# A nanobody against an Lrp/AsnC family transcriptional regulator

Target, an Lrp/AsnC family regulator or one domain of it: MPIAFVCITTEPASMVEVLKALKAVEGVEEAEMVYGIYDIIAIVKGDSIESLKKIITEHIRRIDKVIATTTMMVVKSE

Starting nanobody, numbered sequentially along the chain: EVQLVESGGGLVQPGGSLRLSCAASGFDVDYRVMAWFRQAPGKEREFVAESRPANPPKYGASVVGRFTMSRDDSKNTVYLQMNSLRAEDTAVYYCAAGKLRIGPPRIDYWGQGTLVTVSS

Predicted structure:
Amino acid sequence: MPIAFVCITTEPASMVEVLKALKAVEGVEEAEMVYGIYDIIAIVKGDSIESLKKIITEHIRRIDKVIATTTMMVVKSE
Amino acid sequence: EVQLVESGGGLVQPGGSLRLSCAASGFDVDYRVMAWFRQAPGKEREFVAESRPANPPKYGASVVGRFTMSRDDSKNTVYLQMNSLRAEDTAVYYCAAGKLRIGPPRIDYWGQGTLVTVSS
């Protein structure tokens, strides 16, 4: 299954609220608040690369208080 | 041992108000999509309201402006405040819990329902 690391920037004082919203999305396997230029890093999986991208655009980027996302697709050797 | 228990249904006159409660156990409502559905006799189950963390609630077209969904984290409970009730609001109201996915939300748990009757 395709996997992505999604790096998320939130509005000030909104990290916990966004974290809760992320965990309400099917396919978000883990999400953690972090220190640094990003506020949250999520591990997202889907049935296909297309479905993974739709989860991110429709259900992660549309969370209120999400300013930006950066998606890093996991490279798998086969 | 997951349970959703609805309460607060009853008989009310047109134009009246009712507040429904849904107490959850076995999971934390804060990490779920919570929703209300209703089913009138002889009709299919109808979407009423949905609450997600962070975003404002969404409502069905037939109830928008009259119904308000809210949460109480300290009680692991969600509410549906129903104002300006009409005869067509008569139904069994169901609480549901699930997760967002591509397409309709995945519903993992349903309550048993509470009857609301709007009648003179």

The site on the target combines helical residues (E17, K20, A21, K23, A24, S51, K54, I55, H59) with loop residues (V25, E26, I63, D64). At the start, the nanobody's CDR1 lies against K20 and K23, CDR2 stretches from E17 and A24 to D64, and CDR3 covers A24 through E26 along with K54, I55 and H59.

Every complex here is a model, and every binding outcome is a prediction drawn from it, not a measurement. Each step changes the current lead, the best nanobody so far, and is compared with it.

## Around the target's D64 and I55

Step 1 pairs N55Q in CDR2 with K99R in CDR3, and the design ranks far lower. In the lead, N55 hydrogen-bonds to the backbone of target R62 and D64, while K99 rests on target A24. The variant cannot be placed reliably, so its contacts are unknown.

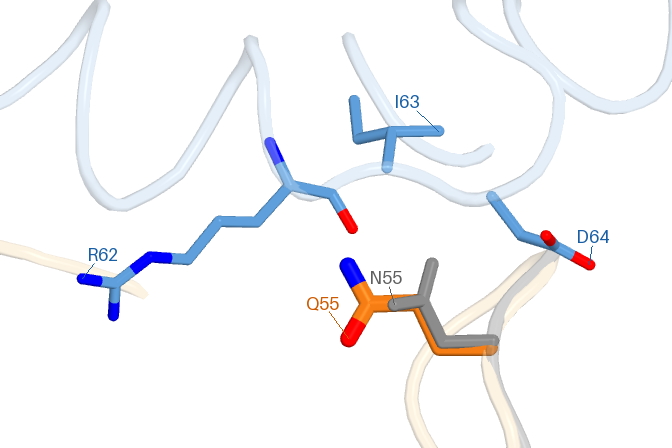
N55Q beside target R62, I63 and D64, with the old side chain gray, the new one orange and the target's residues blue. Here and below, any dashes link polar atoms that lie close in one sampled model; the text follows the consensus of the predictions, so the two can differ.

Step 2 makes N55Q alone, giving a much poorer predicted binder. Glutamine keeps the amide but adds a carbon, and it only grazes target R62, I63 and D64. In this setting, the shorter reach of asparagine seems to suit the loop's backbone.

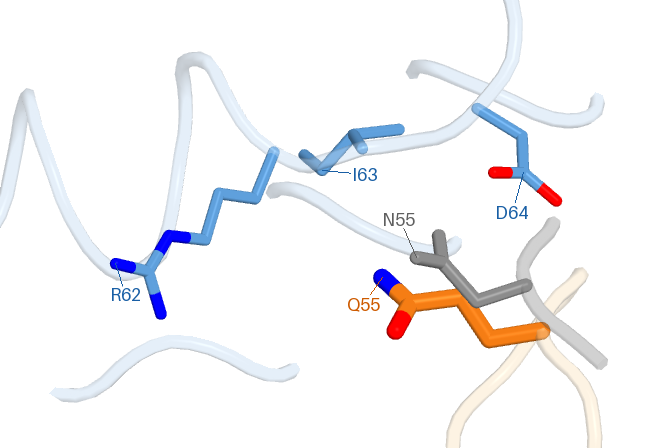
N55Q next to target R62, I63 and D64.

With D30N/N55H/I102L in step 3, predicted affinity decreases. Neutralizing D30 in CDR1 removes its salt bridge to target K20, and H55 loses asparagine's hydrogen bonds. In CDR3, L102 adds target S51 to the K54 and I55 that isoleucine touches. The lost polar contacts may outweigh that gain.

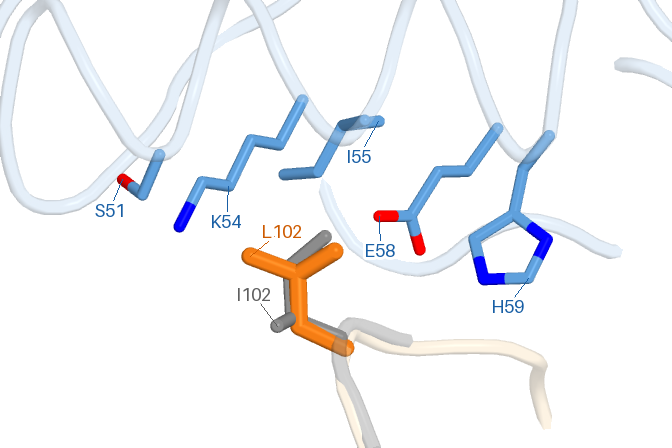
I102L among target S51, K54, I55, E58 and H59.

Step 4 tries I102A, and the modelled interface improves. Alanine gives up packing on target K54 and I55, sits against S51, and hydrogen-bonds to K54 through its own backbone. Over in CDR2, P53 leaves target A24, but R52 gains hydrogen bonds to the backbone of target A21 and H59. A smaller side chain may let the loops settle more comfortably. This becomes the current lead.

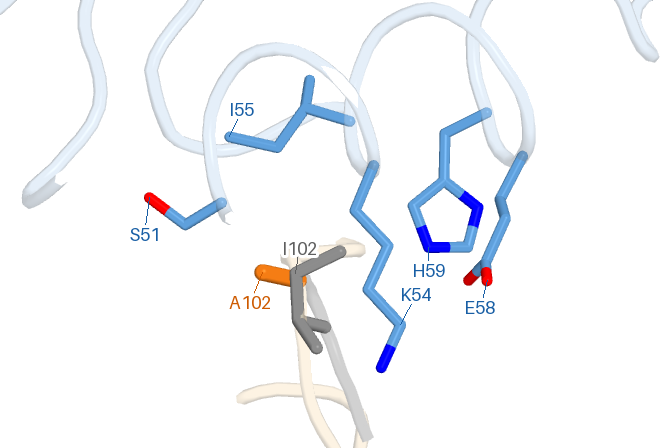
I102A with target S51, K54, I55, E58 and H59.

## Along the target's K20 to E26 stretch, and across to D64

R32Y/K99R, step 5, ranks far lower. Position 32 in CDR1 hardly meets target A24 with either side chain. R99 trades packing on A24 for hydrogen bonds to the backbone of target K23 and V25. The binder's R101 gains a salt bridge to target E26, while its R106 stops packing there. These contacts do not explain so large a drop.

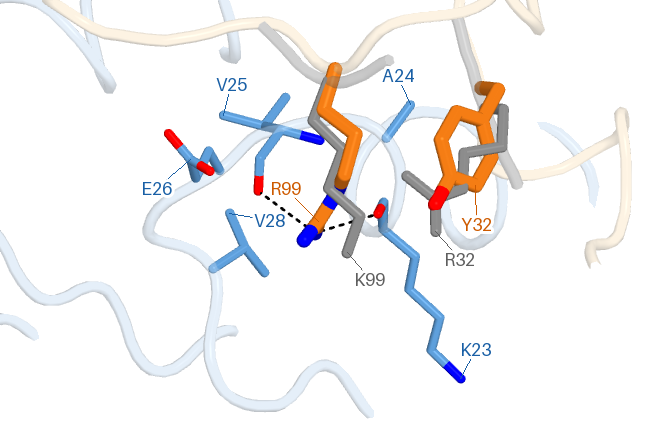
K99R and R32Y near target K23, A24, V25, E26 and V28.

In step 6, V33P/P56N makes predicted affinity fall sharply. Position 33 in CDR1 stays marginal, and N56 in CDR2 gains a backbone hydrogen bond to target D64. However, R52 loses its bonds to target A21 and H59, and N55 its bond to target R62. Adding one proline and removing another plausibly reshapes the loops.

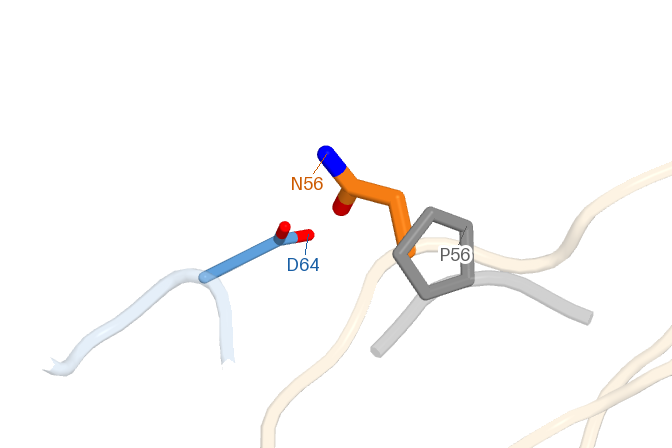
P56N beside target D64.

Step 7 isolates K99R, a poorer predicted binder. The lead's lysine packs on target A24 and E26, but arginine keeps only A24, and the binder's R106 also stops packing on E26. The charge is unchanged, so the broader guanidinium group may simply fit these surroundings less well.

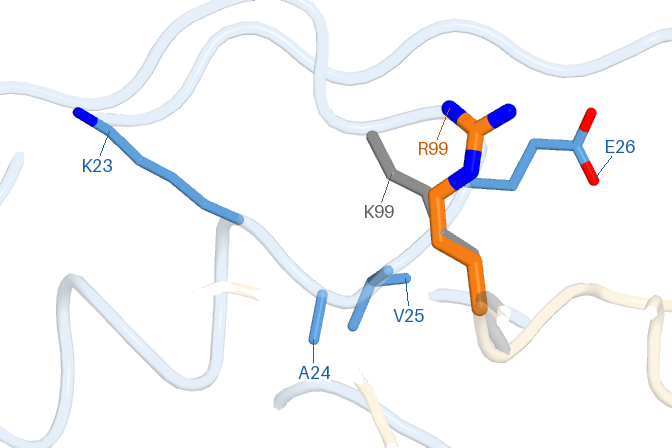
K99R against target K23, A24, V25 and E26.

N55Q/P56K/K99R follows as step 8 and ranks far lower. It replaces N55, hydrogen-bonded to target R62 and D64, its proline neighbor, and the lysine lying on target A24 and E26. No dependable arrangement emerges to show what the new residues do.

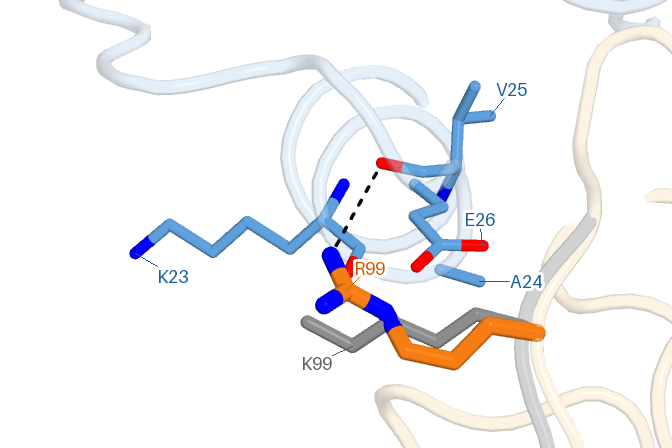
K99R with target K23, A24, V25 and E26.

Step 9 brings Y31W/A54G/P56T, and the modelled interface deteriorates badly. In CDR1, the larger W31 adds target L19 to tyrosine's K20 and K23. T56 hydrogen-bonds to target D64, but G54 loses alanine's packing on target E17, and N55 loses its bond to the D64 backbone. Gaining a glycine and losing a proline may leave CDR2 too flexible.

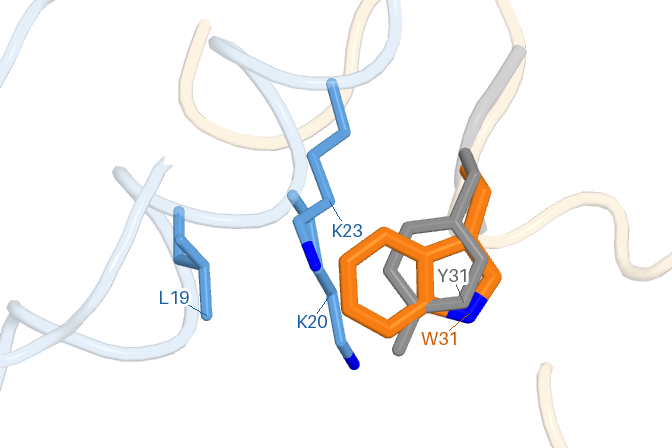
Y31W alongside target L19, K20 and K23.

## Around the target's A21 and A24

Step 10 combines R32Y/N55Q/G98Y, and predicted affinity increases. Q55 gives up asparagine's bond to target R62, but packs on target A21 and D64 and bonds to the D64 backbone. R52 now packs on target A21 and I63, and P53 returns to A24, while D30 and Y31 let go of target K20.

Y32 scarcely reaches the target, and Y98 in CDR3 makes no lasting contact, so any benefit from them is probably through loop shape. No one change can take the credit, but the contrast with step 2 suggests that Q55 depends on its surroundings. All three join A102 in the current lead.

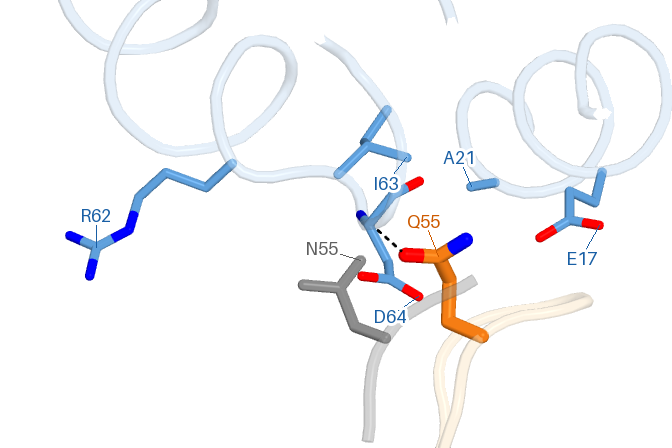
N55Q among target E17, A21, R62, I63 and D64.

Y32K, step 11, is a far poorer predicted binder. Lysine, like tyrosine, only brushes target A24. D30 recovers its salt bridge to target K20, yet R52 loses its contacts with target A21 and its bond to H59. The ring at 32 may help position CDR2 in this lead.

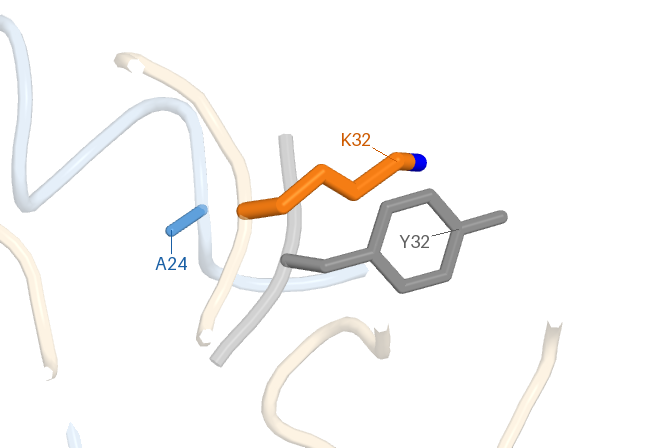
Y32K near target A24.

With Y32M/R52W/P53M in step 12, the design ranks far lower. M32 remains peripheral. W52 keeps a bond to the target's A21 backbone and packs on A21, A24 and I63, but lacks arginine's bond to H59. M53 shifts from target A24 to K20. The added hydrophobic contact apparently fails to offset the other changes.

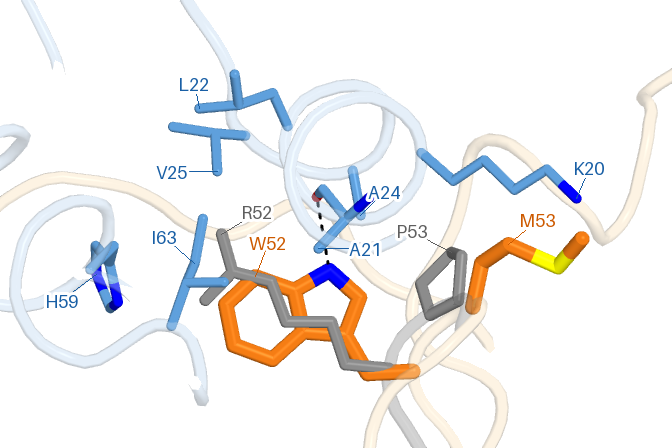
R52W and P53M with target K20, A21, L22, A24, V25, H59 and I63.

Predicted affinity drops steeply for R52Y/K99L/A102N in step 13. The changes remove the arginine bonded to target A21 and H59 and the lysine now bonded to target K23, and enlarge the alanine beside target S51. The modelled placement is too uncertain to say which matters.

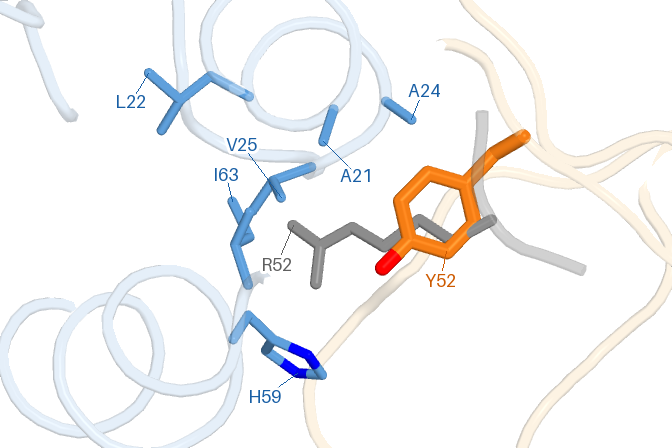
R52Y beside target A21, L22, A24, V25, H59 and I63.

## Around the target's E26, H59 and A21

Step 14, P53V/K99W/R101Y, also ranks far lower. P53 and K99 pack on target A24 in the lead, and R101 forms a salt bridge with target E26. The variant has no trustworthy binding geometry, though swapping positive side chains for aromatic ones beside a glutamate is a plausible cost.

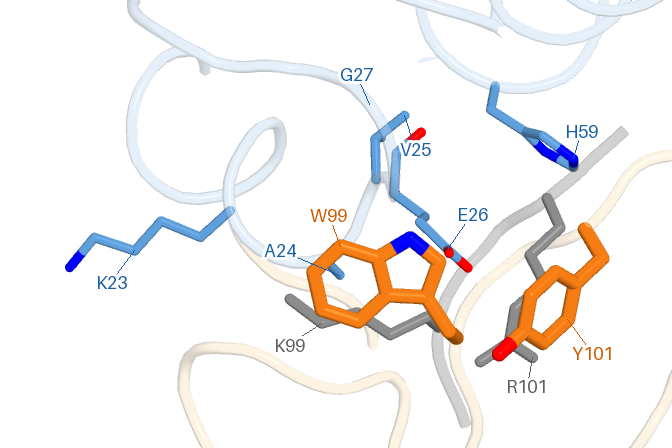
K99W and R101Y laid onto the earlier design's pose, with target K23, A24, V25, E26, G27 and H59.

R52Q/K99R in step 15 gives a better predicted binder. Q52 gives up target H59 and I63 but still packs on A21 and bonds to its backbone. R99 keeps lysine's bond to the target's K23 backbone and moves its packing from A24 to E26, while L100 stops packing on A24.

Since K99R alone ranks lower in step 7, arginine may need the shorter, neutral Q52 or the changes from step 10, though no variant separates these possibilities. Both changes enter the current lead.

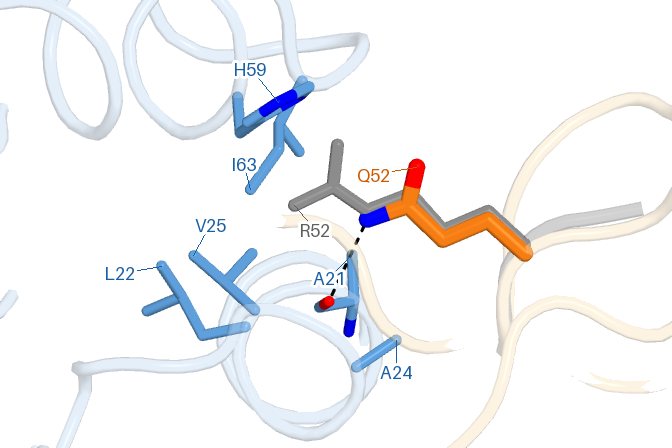
R52Q with target A21, L22, A24, V25, H59 and I63.

In step 16, Y31F/P53R/L100Y makes the modelled interface much worse. F31 still touches target K23. In CDR3, Y100 preserves leucine's backbone bonds to target A24 and E26 and its packing on V25 and H59. R53, however, replaces proline's contact on A24 with a positive charge close to target K20, which A54 no longer touches. Repulsion is a likely contributor.

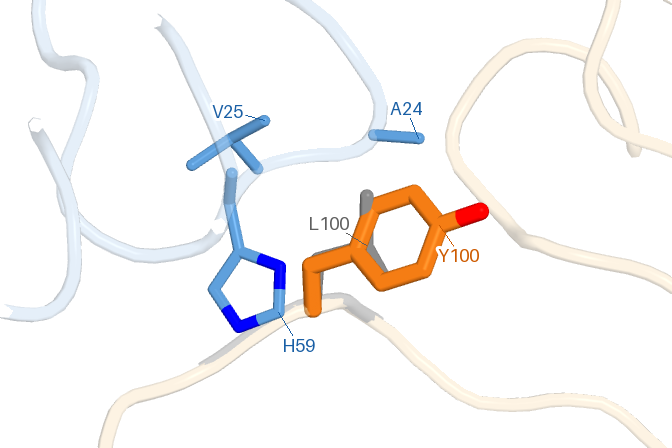
L100Y against target A24, V25 and H59.

Step 17 tests Q52Y/L100Y, and predicted affinity decreases greatly. Aromatic rings replace the glutamine on target A21 and the leucine on target V25 and H59. Crowding is possible, but the model finds no convincing placement to confirm it.

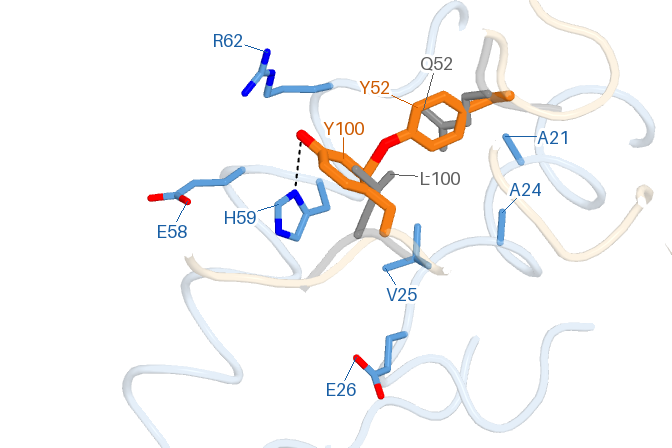
L100Y and Q52Y among target A21, A24, V25, E26, E58, H59 and R62.

Y31L/Y32H/R99S, step 18, ranks far lower. It removes the tyrosine on target K23, its neighbor at 32, and the arginine spanning target K23 and E26. Serine probably lacks that reach, but the modelled complex is too uncertain to assign a cause.

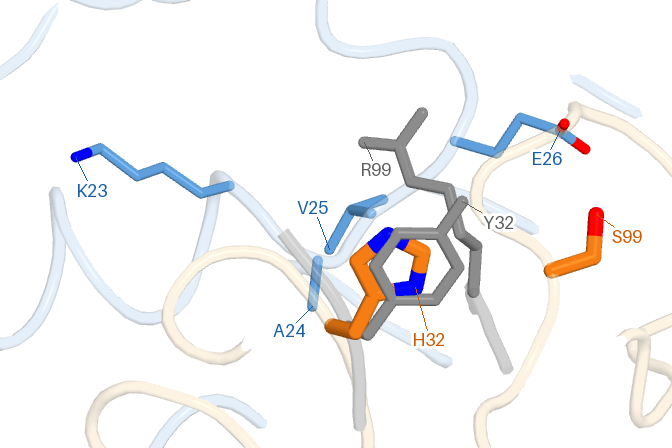
R99S and Y32H laid onto the earlier design's pose, near target K23, A24, V25 and E26.

## What the target wants

The best design overall comes from step 15 and carries R32Y/R52Q/N55Q/G98Y/K99R/I102A. It ranks far higher than the start, and its interface is predicted with confidence.

Final nanobody: EVQLVESGGGLVQPGGSLRLSCAASGFDVDYYVMAWFRQAPGKEREFVAESQPAQPPKYGASVVGRFTMSRDDSKNTVYLQMNSLRAEDTAVYYCAAYRLRAGPPRIDYWGQGTLVTVSS

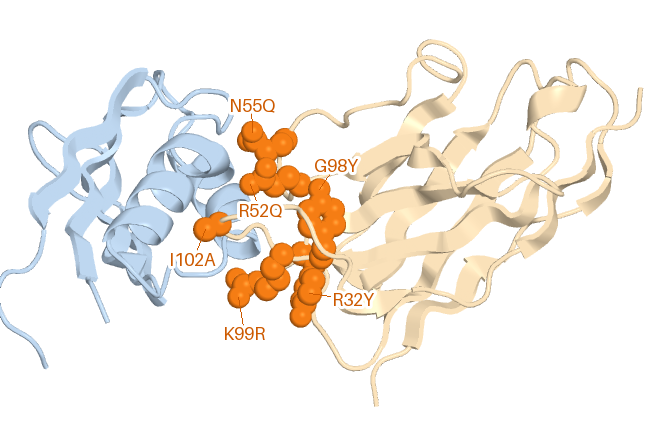
The whole final complex, with the target pale blue, the binder pale orange and the side chains that differ from the start as orange spheres.

In CDR3, the predictions favor L100 pairing its backbone with target A24 and E26 while covering V25 and H59. They favor long, positive side chains on either side: R99 reaching the target's K23 backbone, and R101 forming a salt bridge with E26. Position 102 does best small, with alanine against target S51.

In CDR2, they favor a hydrogen-bond donor at 52 for the target's A21 backbone and an amide at 55 for the D64 backbone, both glutamine in the final setting. Compact P53, A54 and P56 rest on target A24, E17 and K20, and D64, respectively. In CDR1, Y31 covers target K23. Y32 is preferred to lysine despite minimal contact, while the salt bridge from D30 to target K20 appears dispensable.

The predictions argue against a positive charge at 53 near target K20, aromatics at 52 or 100, replacing the CDR2 prolines, and removing the positive charge at 99 or 101, although each was tried only alongside other changes. They also caution against adopting N55Q or K99R in isolation, since each ranks lower alone and is favored only in combination.